A nanobody against a Microbacteriaceae nucleoside 2-deoxyribosyltransferase

The nanobody covers a mostly helical surface of nucleoside 2-deoxyribosyltransferase from Microbacteriaceae, where acidic side chains lie among small nonpolar ones, with adjoining loops at the edges. All structures and binding outcomes here are computational predictions, and none has been measured.

Target sequence: MTDYFVAGSWRNRDAIADVVAVLDDVGASAYCFIRAKYPQGAAVLAAPGGADEVRLDDPGVQDLFEQDLEALRSARQFLLVLPAGAAAHVEAGIAYGLGKPCYAIGPVERSETLYRIFQNVFAETDELHRFLADAPNGGSR

Starting nanobody: EVQLVESGGGLVQTGDSLRLSCAASGSDLNILSVAWFRQAPGKQRELVARVLRSGTELYADFAKVRFTISRDTAKQTVYLQMSSLRPEDTAVYYCAVHVDFYQYWGQGTQVTVSS

Predicted starting complex, target first:
């Protein structure tokens, strides 16, 4: 069981890398699609964003979907790294529907009413670091 | 392959300053962020400071006033300037870097602060 499922866009991978580093620093375990291994989707995974153009019935797409969804179900909490695309926002909705604490970090470029699903929206990584240092396993505070 | 070599450790007196250096080597490194950790005997390794790819600097509470992390990207070198050293700062200090979402560690350099 991981502490965080980390979602975001491959296009925002530098921000995701910083978030992952902060989680690693405090010993919070995380699932992140950038680091994940997919048994059947290896060729599709050369760029996780590259899967956007494959057919939904492709076995590699099915492998990616099933693994990511199982990781999401198993995670204690959900963390969205903004800006993010539609897929990451769908994952946030699934996490909230499963009753998981949901958080976001990064700039909120447009007002979104459904962002009410997030318990916190951190503006900066130092805010996230301070939050995690008080509760490194991602407990509600 | 990433190799990290720390230097600058040693025995110092309470109140002294010390600068640690860490040289990163390897071909075509995409070092995203850099950090220093420390581990005192019988304790878990703990973050001292990190410079994120964004440039944001993170410090542990004990380090915020007395320690400064910096990097020289052209030389692929990480520094930790430590001042007003205390006996409780005695530890092995480890350089760490993030490359392609994975953290790599140096072998450590001992810092001992005597009374």
């Amino acid at each position: 069981m991981t502490d965080y499922f980390v979602a975001g866009s491959w296009r925002n991978r530098d921000a995701i890398a910083d978030v992952v580093a902060v989680l690693d620093d405090v010993g919070a375990s995380a699932y992140c699609f950038i680091r994940a291994k997919y048994p059947q989707g290896a060729a599709v995974l050369a760029a996780p964003g590259g899967a956007d153009e494959v057919r939904l019935d492709d076995p590699g797409v099915q492998d990616l979907f099933e693994q990511d969804l199982e990781a999401l179900r198993s995670a204690r909490q959900f963390l969205l790294v903004l800006p993010a695309g539609a897929a990451a926002h769908v994952e946030a909705g699934i996490a909230y529907g499963l009753g998981k604490p949901c958080y976001a970090i990064g700039p909120v470029e447009r007002s979104e009413t459904l962002y009410r699903i997030f318990q916190n929206v951190f503006a900066e990584t130092d805010e996230l670091h301070r939050f995690l240092a008080d509760a490194p396993n991602g407990g509600s505070r | 392959e990433v190799q990290l070599v720390e230097s600058g450790g040693g025995l110092v007196q309470t109140g002294d300053s010390l600068r640690l250096s860490c040289a990163a080597s390897g071909s075509d490194l995409n070092i995203l962020s850099v950090a220093w950790f420390r581990q005192a005997p019988g304790k878990q390794r703990e973050l001292v400071a990190r410079v994120l790819r964004s440039g944001t600097e993170l410090y542990a509470d004990f380090a915020k006033v007395r320690f400064t992390i910096s990097r020289d990207t052209a030389k692929q070198t990480v520094y930790l300037q430590m001042s007003s050293l205390r006996p409780e700062d005695t530890a092995v200090y480890y350089c760490a870097v993030h490359v392609d979402f994975y953290q790599y560690w140096g072998q450590g350099t001992q810092v001992t602060v005597s009374s």

Residues are numbered sequentially along each chain, without an antibody numbering scheme. Each step mutates the nanobody and is compared with the baseline, the best design up to that point.

The first step, threonine in place of His98 in CDR3, is predicted to be harmless. Histidine rests against target Ala21, while the shorter threonine makes no lasting contact, and nearby CDR3 contacts with target Arg13 and Arg35 lapse. These appear dispensable, but the baseline stays as it is.

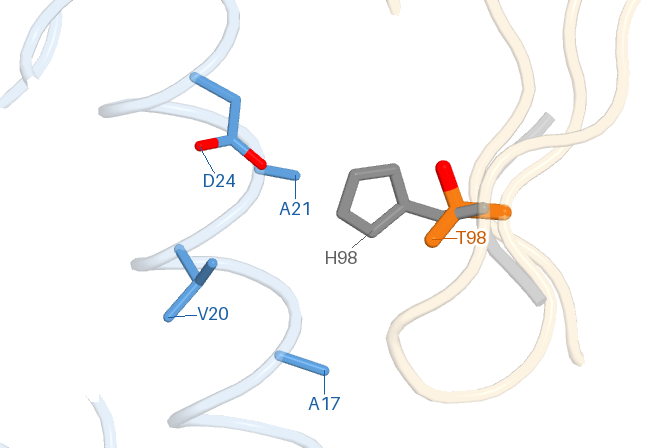
Threonine in place of His98 near target Val20, Ala21 and Asp24, with the old side chain gray, the new one orange and target residues blue. Dashes in these pictures mark polar contacts in a single prediction; the description keeps to bonds found in a majority of the models.

Aspartate in place of Phe101, also in CDR3, is predicted to be harmful. The ring lies against target Arg13, Ala17, Ile34 and Arg35, whereas aspartate only grazes Arg35 and Lys37. A small charged group probably cannot replace that broad nonpolar contact, even with basic neighbors.

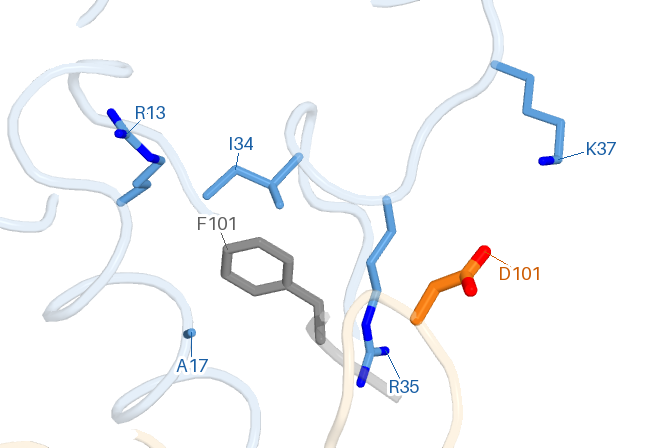
Aspartate in place of Phe101, with target Arg13, Ala17, Ile34, Arg35 and Lys37.

With arginine in place of Gln103 in CDR3, the predicted effect is helpful. Glutamine has no stable partner, but the longer arginine reaches target Asp24 and hydrogen-bonds to its backbone. This added contact at an acidic spot likely outweighs a lost one between binder Leu52 and target Val22. Arg103 joins the baseline.

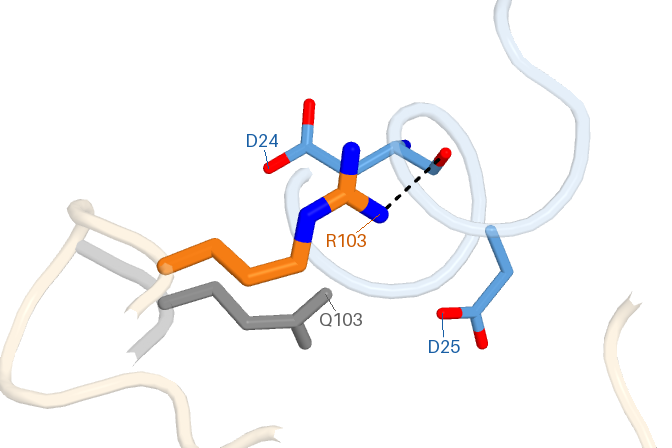
Arginine in place of Gln103, with target Asp24 and Asp25.

Isoleucine in place of Arg53 in CDR2 is predicted to be helpful and is carried forward. It gives up a salt bridge to target Asp14 but still lies against Asp14 and Asp18, keeping the backbone hydrogen bond to Asp18. The contacts do not explain the gain, though a less flexible side chain may cost less to hold in place.

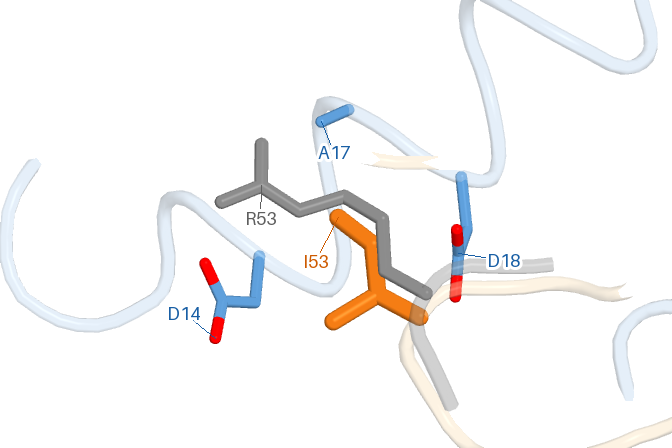
Isoleucine in place of Arg53, with target Asp14, Ala17 and Asp18.

Next, alanine in place of Leu52 in CDR2 is predicted to be harmless. It keeps contact with target Asp18 and loses Thr125. Meanwhile, binder Leu47 meets target His129 and binder Thr56 reaches target Glu124 and Asp126, which may offset the loss. The baseline retains leucine.

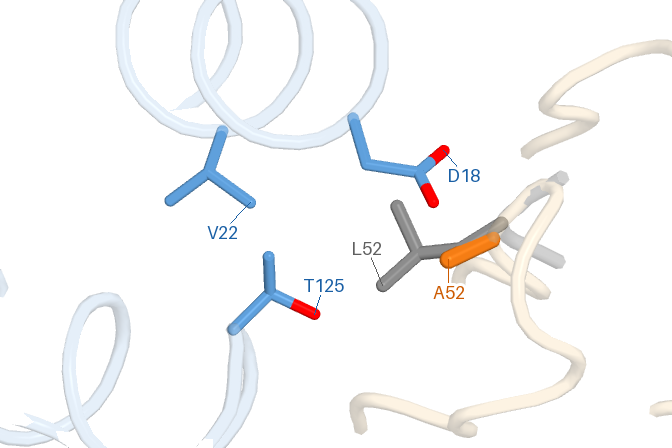
Alanine in place of Leu52, with target Asp18, Val22 and Thr125.

Arginine in place of Thr56 in CDR2 makes no appreciable predicted difference and is not kept. Threonine has no consistent contact in this baseline, while arginine forms salt bridges with target Glu124 and Asp126. The cost of stripping water from these charges may cancel their attraction.

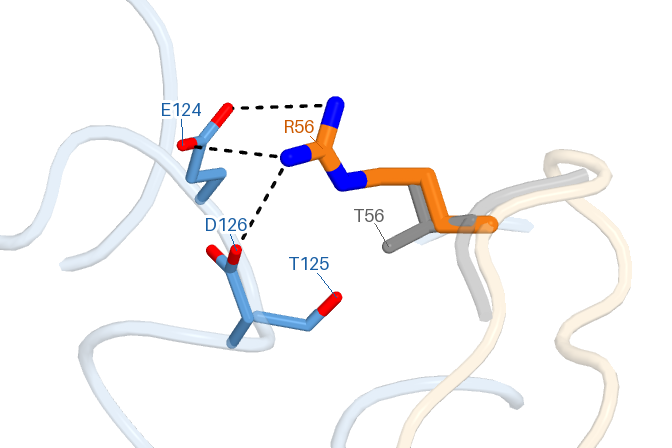
Arginine in place of Thr56, with target Glu124, Thr125 and Asp126.

A paired CDR2 step, aspartate in place of Ile53 and glutamate in place of Leu58, is predicted to be very harmful. The original residues lie against target Asp14 and Asp18, and Asp126 and His129, respectively, and the variant cannot be placed reliably on the target. Repulsion between carboxylates is plausible at either site, but the two effects cannot be separated.

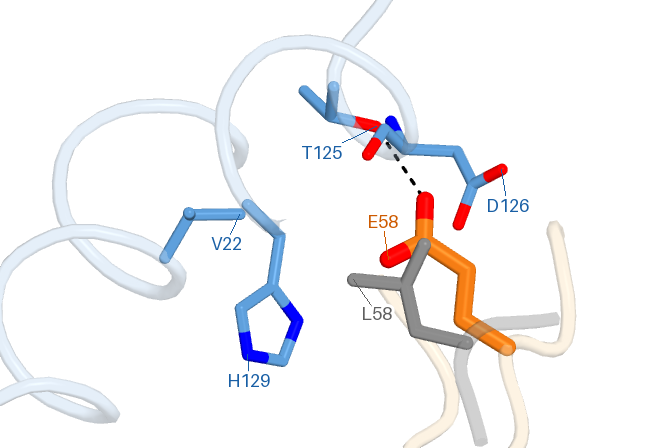
Glutamate in place of Leu58, with target Val22, Thr125, Asp126 and His129.

For tryptophan in place of Leu52, the prediction is very harmful. Leucine fits against target Asp18 and Thr125, while the variant has no dependable binding orientation. Given that alanine is tolerated, the large indole probably exceeds the available space.

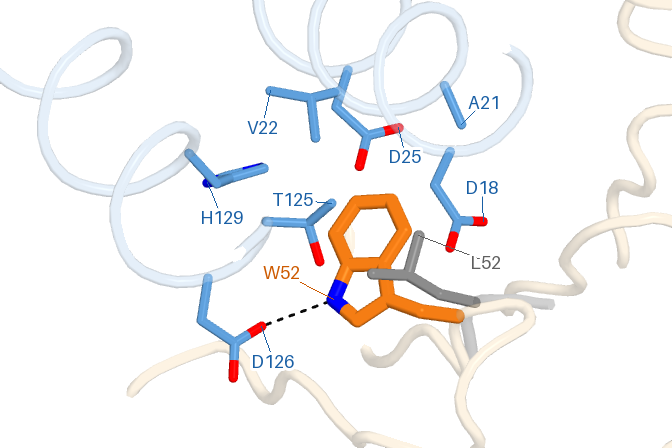
Tryptophan in place of Leu52, with target residues including Asp18, Val22 and Thr125.

Isoleucine in place of Arg50 in CDR2 is predicted to be strongly harmful. Arginine lies against target Ala21 and forms a salt bridge with Asp25, whereas isoleucine only brushes them. New contacts elsewhere, including a salt bridge from binder Arg103 to target Asp24, do not compensate. This position seems to need arginine's reach and charge.

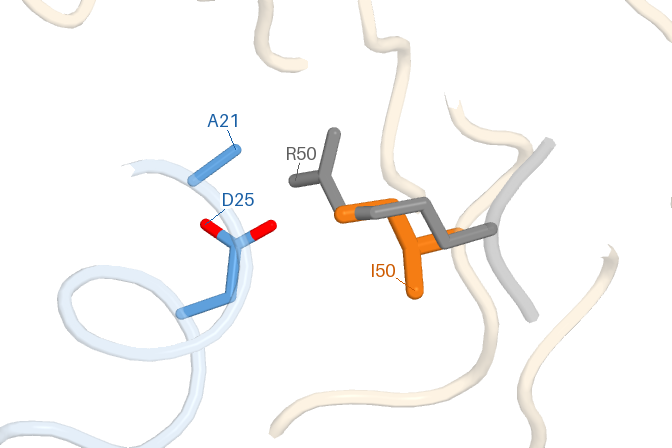
Isoleucine in place of Arg50, with target Ala21 and Asp25.

Placing lysine at position 52 instead of leucine is predicted to be very harmful. Leucine's contacts with target Asp18 and Thr125 give way to an uncertain complex. Despite the nearby acids, a long charged chain may be hard to bury in what appears to be a confined site.

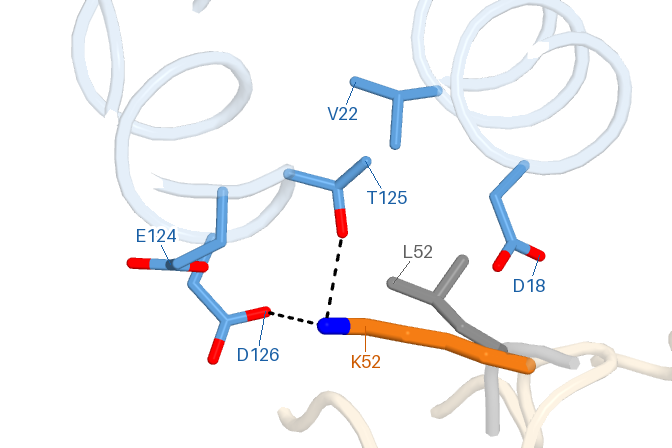
Lysine in place of Leu52, with target Asp18, Val22, Glu124, Thr125 and Asp126.

Together, aspartate in place of Asn30 in CDR1 and threonine in place of Ser54 in CDR2 are predicted to be very harmful. Position 30 makes no sustained target contact either way. Threonine keeps serine's backbone hydrogen bond to target Asp18 and adds further hydrogen bonding to it. The contacts do not account for the decline, and neither mutation can be singled out.

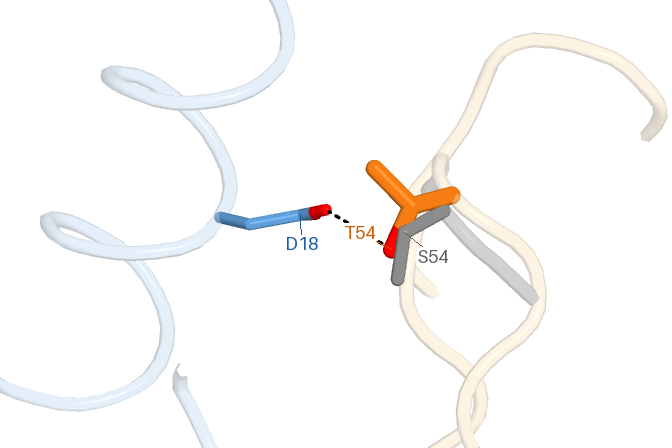
Threonine in place of Ser54, with target Asp18.

Tyrosine in place of Phe101 is expected to be harmless. It preserves contact with target Ala17, Ile34 and Arg35, including a backbone hydrogen bond to Arg35, but loses the contacts phenylalanine now makes with Ile16 and Val20. Set beside the aspartate result, this suggests that an aromatic ring suits the site. Phenylalanine remains.

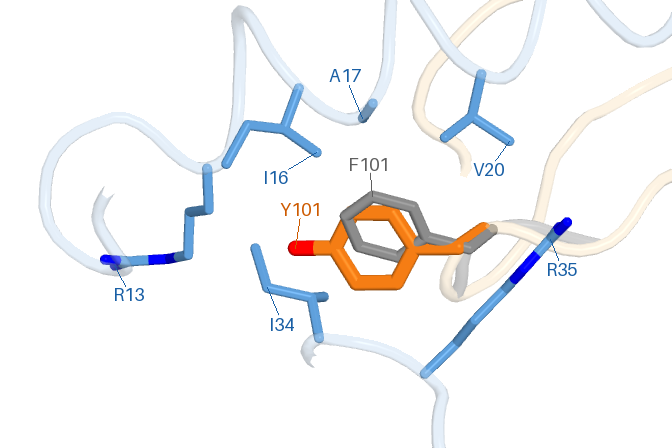
Tyrosine in place of Phe101, with target Ile16, Ala17, Val20, Ile34 and Arg35.

The step combining methionine in place of Ile53 with leucine in place of Ser54 is predicted to be strongly harmful. Both backbone hydrogen bonds to target Asp18 survive, but methionine no longer rests against that residue, and leucine adds contact with target Asp14 and Ala15. The reshaped loop may fit the helix less well, although either mutation could be responsible.

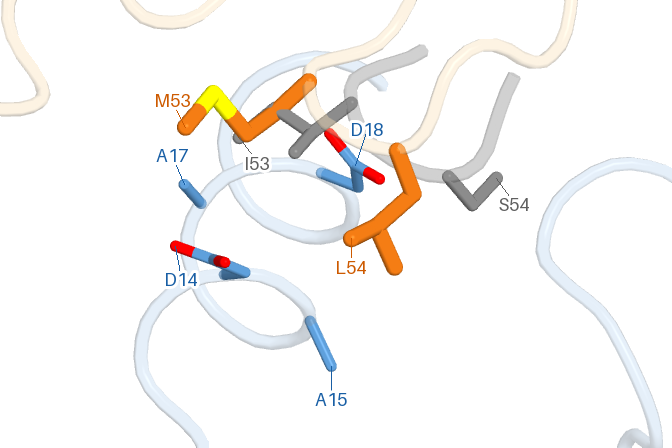
Methionine in place of Ile53 and leucine in place of Ser54, with target Asp14, Ala15, Ala17 and Asp18.

Phenylalanine in place of His98 is predicted to be neutral and is not adopted. Histidine in this baseline touches target Ala21 and hydrogen-bonds to Asp24. Phenylalanine trades that bond for contact spanning Val20, Ala21 and Asp24, and binder Arg103 gains a salt bridge to Asp24. As with threonine, the position appears permissive.

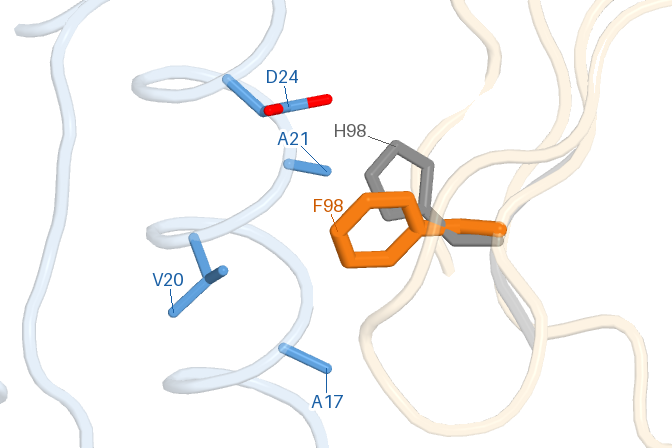
Phenylalanine in place of His98, with target Val20, Ala21 and Asp24.

Alanine in place of Leu52, combined with isoleucine in place of Leu58, is predicted to be helpful. Position 52 again releases target Thr125, and binder Leu47 and Thr56 gain the same contacts as with alanine alone. Isoleucine now covers Thr125 as well as target Asp126 and His129. Since alanine alone is neutral, the gain probably depends on isoleucine, perhaps using room that alanine frees. Both mutations enter the baseline.

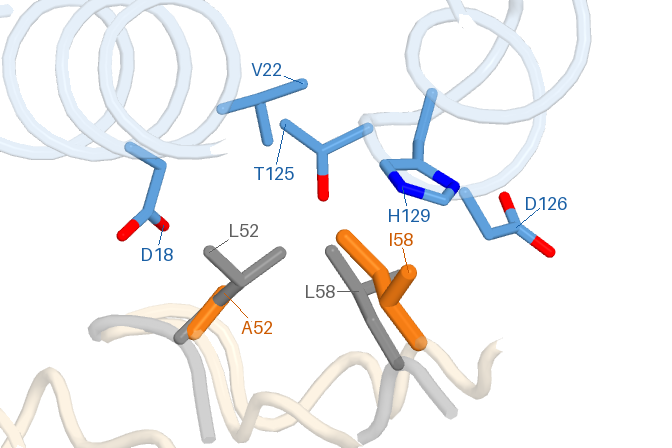
Alanine in place of Leu52 and isoleucine in place of Leu58, with target Asp18, Val22, Thr125, Asp126 and His129.

With valine in place of Ile58 and isoleucine in place of Phe101, the predicted result is very harmful. No reliable complex emerges. Valine shortens the side chain that meets target Thr125, Asp126 and His129, and isoleucine removes the ring lying between the target's Ala17 helix and Ile34 loop. Either loss of nonpolar surface could matter.

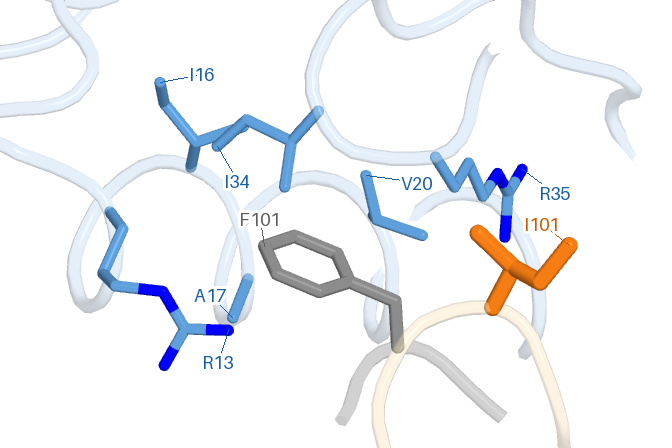
Isoleucine in place of Phe101, laid onto the earlier design's pose, with target Arg13, Ile16, Ala17, Val20, Ile34 and Arg35.

Glutamine in place of Ile58 is predicted to be strongly harmful. Isoleucine sits against target Thr125, Asp126 and His129, while the variant's placement is uncertain. A polar amide is probably a poor substitute for a hydrocarbon side chain on this helix.

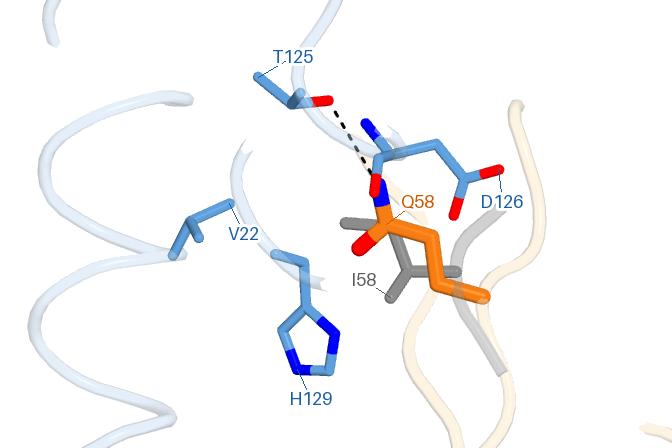
Glutamine in place of Ile58, with target Val22, Thr125, Asp126 and His129.

The best design carries Ala52, Ile53, Ile58 and Arg103. It is predicted to bind far better than the starting nanobody, and its interface is modelled with confidence.

Final nanobody: EVQLVESGGGLVQTGDSLRLSCAASGSDLNILSVAWFRQAPGKQRELVARVAISGTEIYADFAKVRFTISRDTAKQTVYLQMSSLRPEDTAVYYCAVHVDFYRYWGQGTQVTVSS

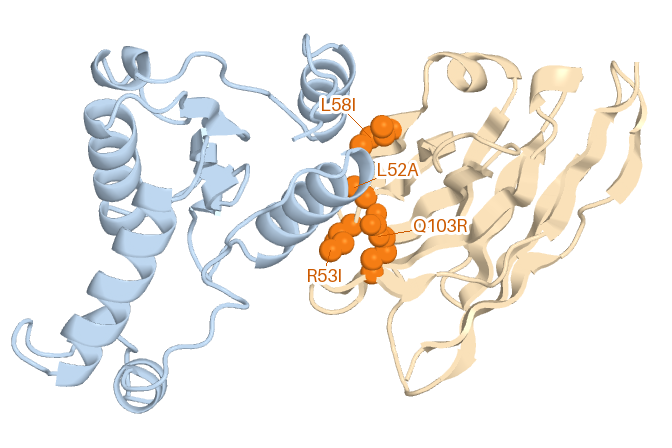
The whole final complex, with the target pale blue, the binder pale orange and side chains that differ from the start as orange spheres.

Against this target, the predictions favor a binder with arginine at position 50 to pair with target Asp25, and arginine at 103 to reach Asp24. They favor an aromatic ring at 101 against target Ala17, Ile34 and Arg35, isoleucine at 53 beside Asp14 and Asp18, and isoleucine at 58 over Thr125, Asp126 and His129, accompanied by alanine at 52. Serine at 54 is the cautious choice, since its replacements fare poorly, though only in paired steps. Position 98 is tolerant, and added salt bridges from 56 bring no predicted gain. The predictions argue against tryptophan or lysine at 52, glutamine at 58, aspartate at 101, isoleucine at 50, and acidic residues at 53 and 58 together. Although the surface is acidic, they favor positive charge only at selected sites, with closely fitting nonpolar side chains at the other main contacts.